# Tuning an antibody against a bacterial YcfA family protein

The target, a bacterial YcfA family protein or one domain of it, has this sequence: MFLAKYVTLSVTEIPPVQRSGSMKVREVINRLETDGWYLARTKGSHRQFKHPDKTGTVTVSGKPNVDVPIGTLKNIWRQAQLEEE

The starting binder is an antibody Fv with these heavy (HC) and light (LC) variable domains: VH: DVQLQESGPSLVKPSQTLSLTCSVTGDLVSSAYWSWIRKFPGNRLEYMGYVRSDGSASYNPSLKSRISITRDTSKNQYYLDLNSVTTEDTATYYCANGAFNYWGQGTLVTVSA VL: DIVLTQSPATLSVTPGNSVSLSCRASQSVDEIVHWYQQKSHESPRLLIKAASELNSGIPSRFSGSGSGTDFTLSINSVETEDFGMYFCQQLKDQPTTFGGGTKLEIK

A model of the two together, with the target as the first chain:
Amino acid sequence: MFLAKYVTLSVTEIPPVQRSGSMKVREVINRLETDGWYLARTKGSHRQFKHPDKTGTVTVSGKPNVDVPIGTLKNIWRQAQLEEE
Amino acid sequence: DVQLQESGPSLVKPSQTLSLTCSVTGDLVSSAYWSWIRKFPGNRLEYMGYVRSDGSASYNPSLKSRISITRDTSKNQYYLDLNSVTTEDTATYYCANGAFNYWGQGTLVTVSA
Amino acid sequence: DIVLTQSPATLSVTPGNSVSLSCRASQSVDEIVHWYQQKSHESPRLLIKAASELNSGIPSRFSGSGSGTDFTLSINSVETEDFGMYFCQQLKDQPTTFGGGTKLEIK
Repeated sequence: MFLAKYVTLSVTEIPPVQRSGSMKVREVINRLETDGWYLARTKGSHRQFKHPDKTGTVTVSGKPNVDVPIGTLKNIWRQAQLEEE
Repeated sequence: DVQLQESGPSLVKPSQTLSLTCSVTGDLVSSAYWSWIRKFPGNRLEYMGYVRSDGSASYNPSLKSRISITRDTSKNQYYLDLNSVTTEDTATYYCANGAFNYWGQGTLVTVSA
Repeated sequence: DIVLTQSPATLSVTPGNSVSLSCRASQSVDEIVHWYQQKSHESPRLLIKAASELNSGIPSRFSGSGSGTDFTLSINSVETEDFGMYFCQQLKDQPTTFGGGTKLEIK
């Protein structure tokens, strides 16, 4: 499975403890865009995404190379309606 | 990285069905949204529709009675069927992901008697 | 459907000079406009998201501005690899629609 490959292939040596379940901001954005979320507005460091089918918005903040804390990541997936996947 | 590749016939006769395949690598068809877009002679682009992660589809109203977009998750492919084509359907057909940041290379389909 | 009108249809420029390409929407699309580059025999390449956000991997000589109905793609100091077609796209309303394109060519 190509999706599972991304999750498992990011480890080359002993990774930082929080590597499991954490993603960089740019990786979160790529995941949203693949699901059809498109950037609708940026205010400062806050990016607001909309979807052609899904109601509501998803906000992703921070510089692209910054890790997203696990709690924030779970909230993003819930807003994007991806947490069951 | 996500890669998309269109395949299918380059010539279709009027009144027939145009059928194309998009093969996807680097992501799962079952976990994302996937689109079809076409470019007519003269560089006009037209969004055609998408298939959702649950297998249902949404279509441009201009095509709604003629278009079907489906998928096969076991082959990691999705498909375009356009019924009852005319010469006005001659175009380069592209597959793309839901955010339009990954596109296939495009395939020219000519509709001619 | 929302109509996007791009102008000029063709823009001739000497490498090193700067250009601006226009996209005008038939009704407000907020800031929800993407810009693409398409070179001969290639697929479209996403340059700008949401009117002004540079896509990952795109050179900083590209920039975008605008909101509502009037949008601009600017290329500061055009390079030889920049020649080709440029398209805008609105994503505010379904169906998403594209402009007719601007051809950027060497003068």

The site spans a helix ending in E33, T34 and D35, a strand from Y38 to T42, and a loop carrying H51, P52 and D53. Broadly, HC covers the helix and loop while LC lies along the strand. Residues labelled HC or LC belong to the antibody and are numbered sequentially along each chain; unlabelled ones belong to the target.

All structures and binding effects here are computed, not measured at the bench. Each mutant is compared with the parent, meaning the best design so far.

## 1. HC G26Y and LC Q94Y

This pair is predicted to be severely damaging, leaving no reliable binding pose. In the parent, HC G26 only grazes Y6, while LC Q94 rests on P52 and hydrogen-bonds to its backbone. Tyrosine might strain a backbone suited to glycine or upset the P52 contact, but the two effects cannot be separated.

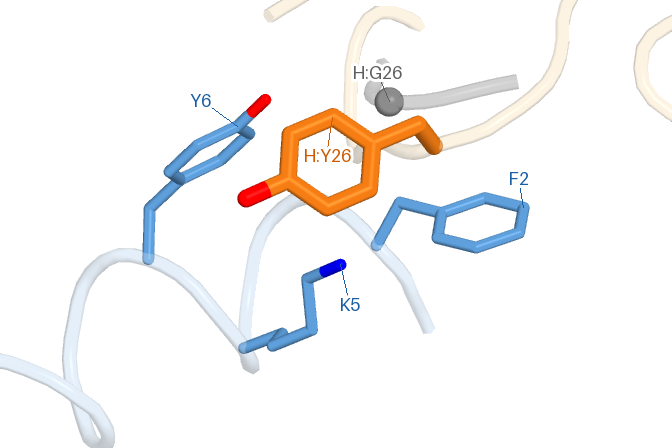
HC G26Y laid onto the parent's pose near F2, K5 and Y6, with the old side chain gray, the new one orange and target residues blue. Only one of the repeated predictions is pictured each time, with dashes for its possible hydrogen bonds; only those that persist from model to model count as bonds in the text.

## 2. HC Y102E and LC E53W

Together these are predicted to be highly damaging, and the model cannot place the antibody with confidence. HC Y102, in CDR-H3, lightly touches N30, and glutamate there would add charge near an acidic helix. LC E53 lies against L39 and forms a salt bridge with R47, which tryptophan cannot make. Either substitution could be responsible.

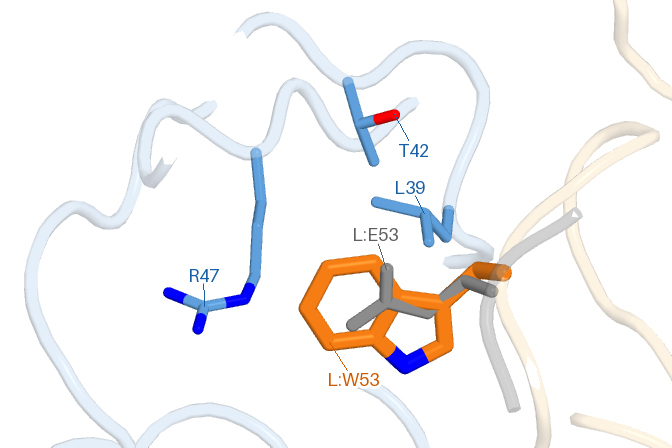
LC E53W beside L39, T42 and R47.

## 3. HC A32G and LC E53N

This mutant is predicted to be advantageous and becomes the parent. At LC 53, in CDR-L2, asparagine keeps the L39 contact and trades the R47 salt bridge for a hydrogen bond to T42. In CDR-H1, HC A32 sat against T34, whereas glycine just brushes T34 and D35. A short, neutral amide may suit the strand, and losing a methyl may ease the fit against the helix, though neither is tested alone.

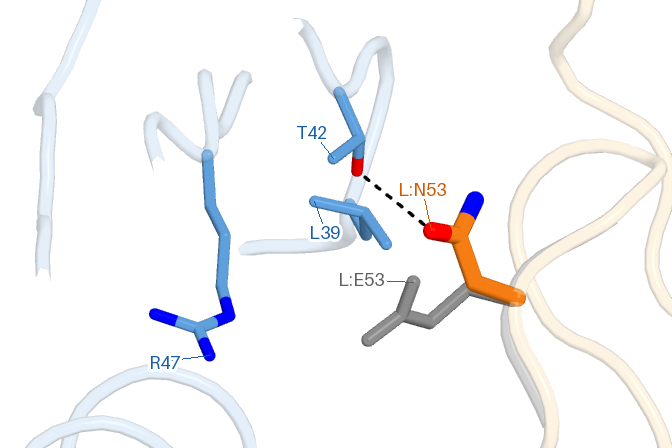
LC E53N with L39, T42 and R47.

## 4. HC A99S and LC I32R

The combination is predicted to be strongly damaging, with no dependable pose. HC A99 nestles against E33, with a hydrogen bond between their backbones, and LC I32 covers Y38 and A40. Both substitutions put polar groups into nonpolar packing positions, and the long, charged arginine seems the harder to accommodate.

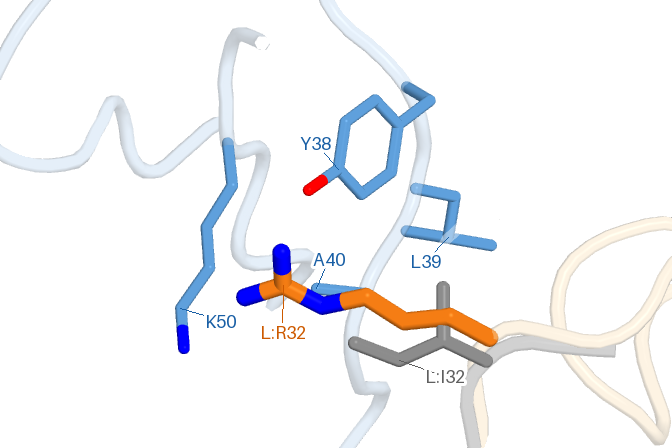
LC I32R laid onto the parent's pose near Y38, L39, A40 and K50.

## 5. LC A50R

On its own, this substitution is predicted to be severely damaging, and no convincing complex emerges. LC A50 sits directly against L39 and A40. A spot that fits a methyl group probably lacks room for arginine, whose charge would also come close to R41.

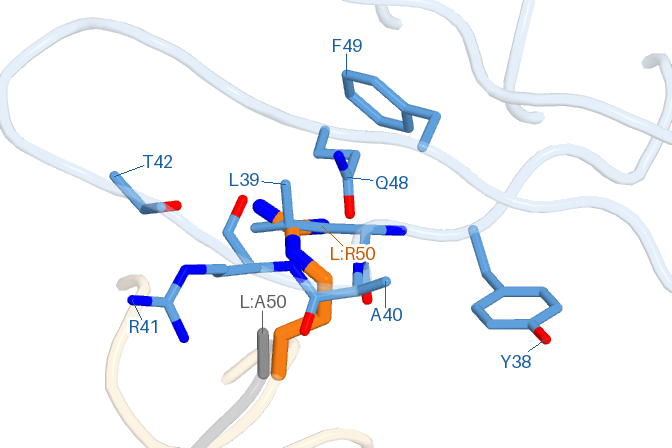
LC A50R laid onto the parent's pose, with Y38 through T42, Q48 and F49.

## 6. LC L91W

Tryptophan at this CDR-L3 position is predicted to be advantageous and is carried forward. Like leucine, it packs against Y38 while its backbone hydrogen-bonds to that residue. Elsewhere, HC N97 gains packing and a hydrogen bond with T34. The broad indole may cover Y38 more fully and help seat CDR-H3 against the helix.

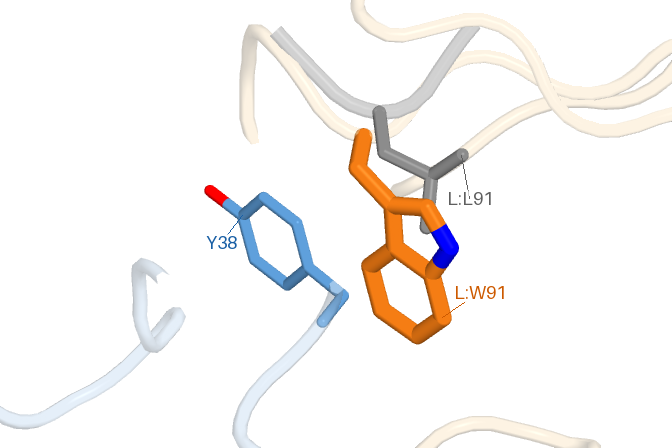
LC L91W next to Y38.

## 7. HC N97D and LC A50V

The mutant is predicted to be very damaging, and its docking becomes uncertain. Aspartate would turn the neutral HC N97 contact with T34 into a negative charge near E33 and D35. Valine would add branched bulk where LC A50 meets L39 and A40. Crowding would agree with the arginine result, but valine is not isolated here.

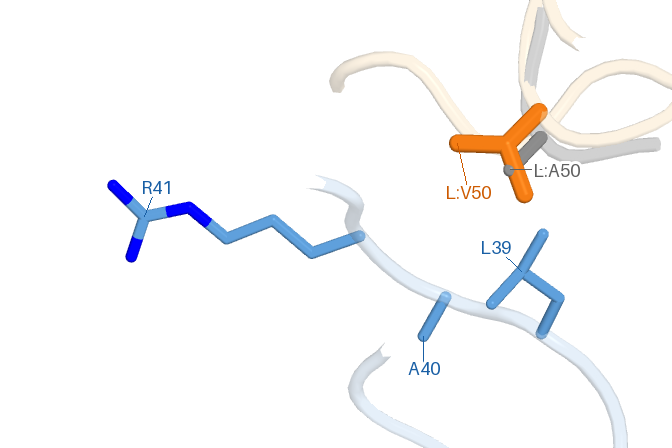
LC A50V facing L39, A40 and R41.

## 8. HC Y33T and HC N101G

These substitutions are predicted to be damaging. HC Y33 packs against D35, H51 and D53 and hydrogen-bonds to D53. Threonine keeps the main-chain bond to T34 and adds a bond to the D35 backbone, but no longer reaches the loop. Glycine removes the packing and hydrogen bond between HC N101 and E33, and HC S31 and HC N97 also lose helix contacts. A looser hold on the helix may explain the result.

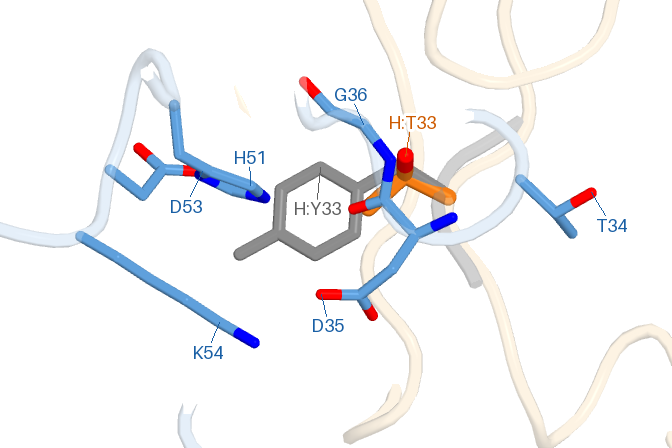
HC Y33T among T34, D35, G36, H51, D53 and K54.

## 9. HC Y50S and LC E31N

A strongly damaging effect is predicted, with no trustworthy pose. HC Y50, in CDR-H2, lies against D53 and hydrogen-bonds to it, and serine is probably too short to do either. LC E31 formed a salt bridge with R41 at the start but only skims A40 and R41 in this parent. That makes the tyrosine loss the likelier cause, though unproven.

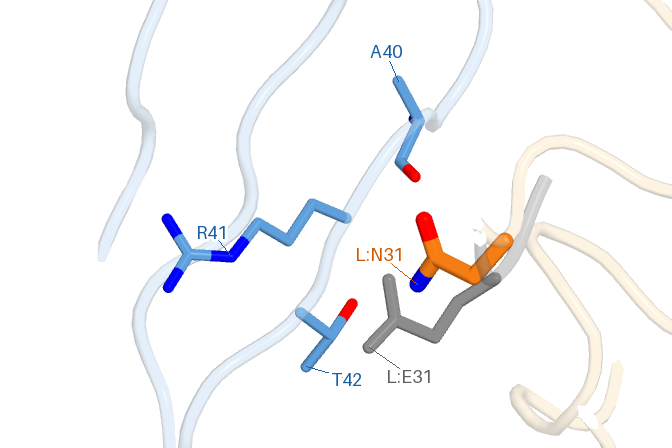
LC E31N near A40, R41 and T42.

## 10. HC Y33W

The larger ring is predicted to be damaging. Tryptophan keeps tyrosine's main-chain bond to T34 and its packing, reaches K54 as well, and hydrogen-bonds to D35 instead of D53. However, HC S31 loses its bond to R31, and LC N53 stops packing against T42. The extra bulk may nudge the antibody enough to cost contacts elsewhere.

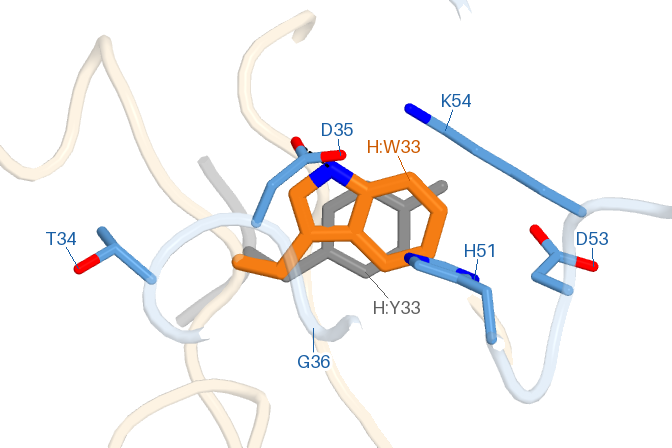
HC Y33W with T34, D35, G36, H51, D53 and K54.

## 11. HC D27G and HC R52G

The double glycine mutant is predicted to be damaging. HC D27 had only a glancing contact with T34, while HC R52 formed a salt bridge with D53. Neither glycine holds a lasting contact, although LC W91 now touches P52. The lost charge pair is the most plausible cause, and added loop flexibility may contribute.

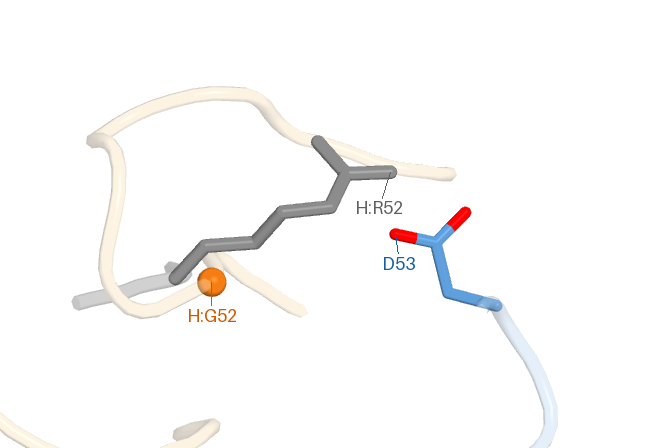
HC R52G opposite D53.

## 12. HC G32A and LC Q94W

This pair is predicted to be highly damaging. Alanine restores the original packing against T34, while tryptophan gives up the contact LC Q94 made with P52. Other antibody residues pick up contacts with P52 and D53, but HC S31 and HC N97 let go of R31 and T34. The restored methyl may push the helix away, though the tryptophan could equally be to blame.

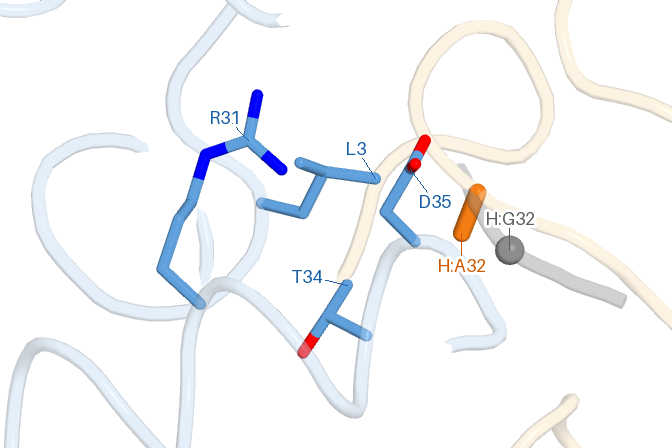
HC G32A near L3, R31, T34 and D35.

## 13. LC W91Y

Swapping one aromatic for another is predicted to be severely damaging. Tyrosine still packs against Y38, but the backbone hydrogen bond that both leucine and tryptophan made to it gives way to a bond with the L39 backbone. The pose shifts, and HC Y33 loses its T34 bond and D35 packing. The hydroxyl may be pulling the antibody into a poorer alignment.

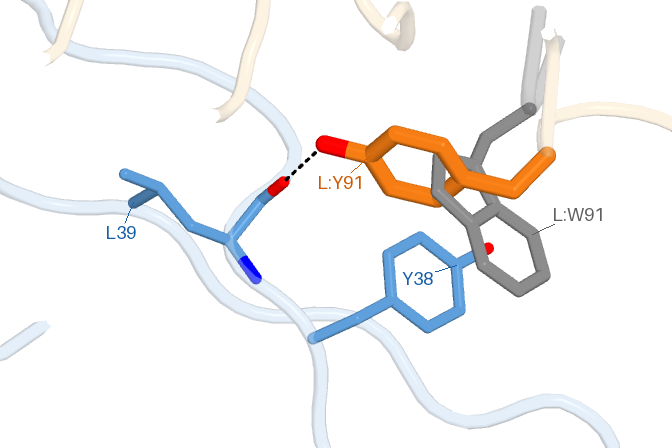
LC W91Y beside Y38 and L39.

## 14. HC G32L and LC N53H

The prediction for this mutant is strongly damaging, and no pose is well supported. Leucine adds considerable bulk where HC G32 skirts T34 and D35. Histidine replaces the LC N53 amide, which packs against L39 and T42 and hydrogen-bonds to T42. Crowding at the helix and a lost bond at the strand are both plausible.

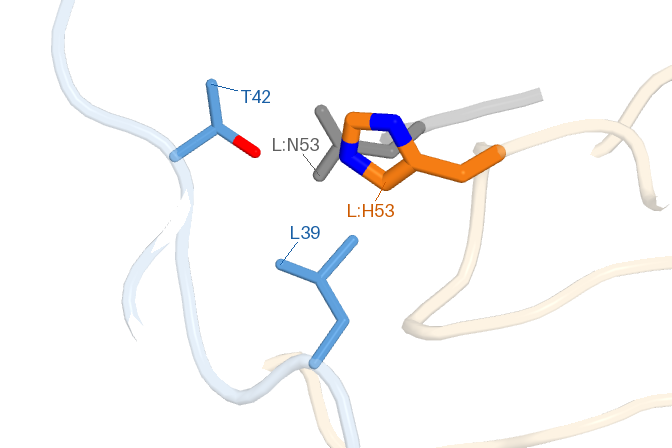
LC N53H with L39 and T42.

## 15. HC Y33L and HC N97H

This combination is predicted to be advantageous and becomes the parent. Leucine keeps the main-chain bond to T34 and packs against G36 and P52 in place of D35, H51 and D53. Histidine still lies against T34, without asparagine's hydrogen bond. HC Y50 gains packing with P52 and HC R52 with D53, while HC W34 loses touch with T34. Better nonpolar fit may outweigh the lost hydrogen bonds, but neither substitution can take the credit alone.

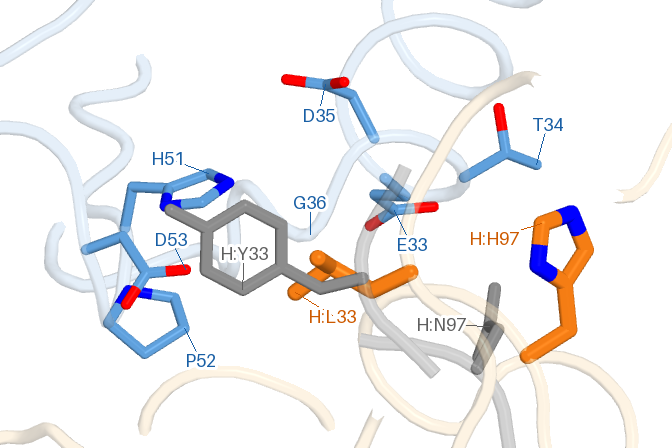
HC Y33L and HC N97H with E33 through G36 and H51 through D53.

## 16. HC S31L and LC N53H

Here the substitutions are predicted to be damaging. HC S31 grazed R31, and leucine finds no stable partner. Histidine keeps L39 but loses both the packing and the hydrogen bond to T42, and HC N101 stops packing against E33. Since a pose survives with LC N53H, HC G32L looks the likelier source of the larger loss in mutant 14, although the parents differ.

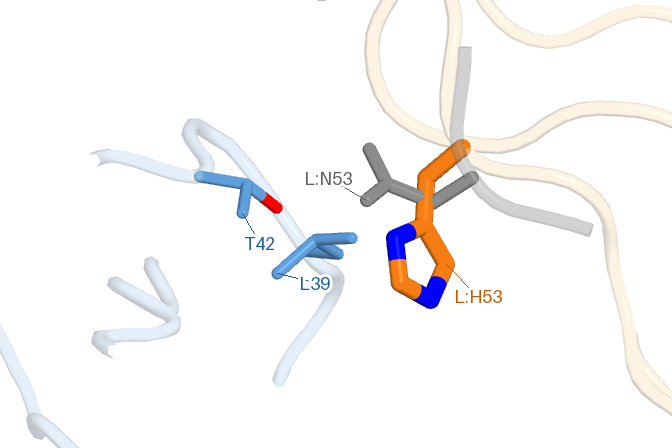
LC N53H alongside L39 and T42.

## What this target wants from a binder

Mutant 15 is the best overall, carrying HC A32G, Y33L and N97H with LC E53N and L91W. It is predicted to be strongly advantageous relative to the start, with a confidently modelled interface.

Its sequence is: VH: DVQLQESGPSLVKPSQTLSLTCSVTGDLVSSGLWSWIRKFPGNRLEYMGYVRSDGSASYNPSLKSRISITRDTSKNQYYLDLNSVTTEDTATYYCAHGAFNYWGQGTLVTVSA VL: DIVLTQSPATLSVTPGNSVSLSCRASQSVDEIVHWYQQKSHESPRLLIKAASNLNSGIPSRFSGSGSGTDFTLSINSVETEDFGMYFCQQWKDQPTTFGGGTKLEIK

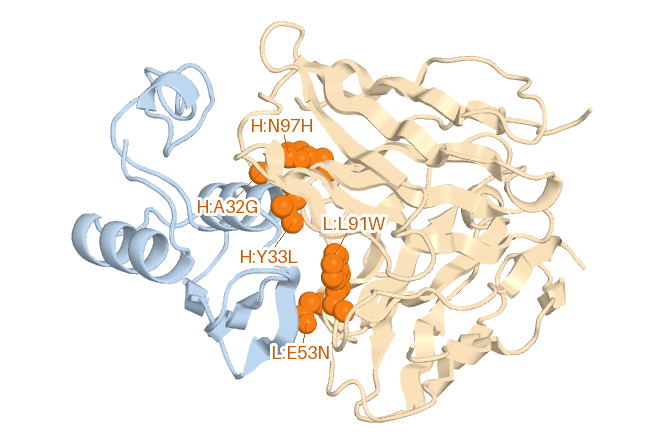
The final complex, with the target pale blue, the binder pale orange and side chains that differ from the start as orange spheres.

At the helix, the predictions favor a close approach, with glycine at HC 32 and backbone hydrogen bonds from HC L33 to T34 and HC A99 to E33. HC H97 packs against T34, while HC N101 and HC Y102 hydrogen-bond to E33 and N30.

Along the strand, they favor nonpolar packing: tryptophan at LC 91 on Y38, isoleucine at LC 32 and a small alanine at LC 50. Polar partners flank this patch, with LC N53 bonding to T42 and LC K49 pairing with E33. At the loop, they favor leucine at HC 33 against P52, glutamine at LC 94 for the P52 backbone, and HC Y50 and HC R52 to engage D53.

The clearest things to avoid, each predicted to be damaging on its own, are arginine at LC 50, tyrosine at LC 91 and tryptophan at HC 33. Paired substitutions argue more tentatively against bulk at HC 32, large rings at LC 53 or LC 94, new negative charges near the helix, and removing the partners of E33 and D53.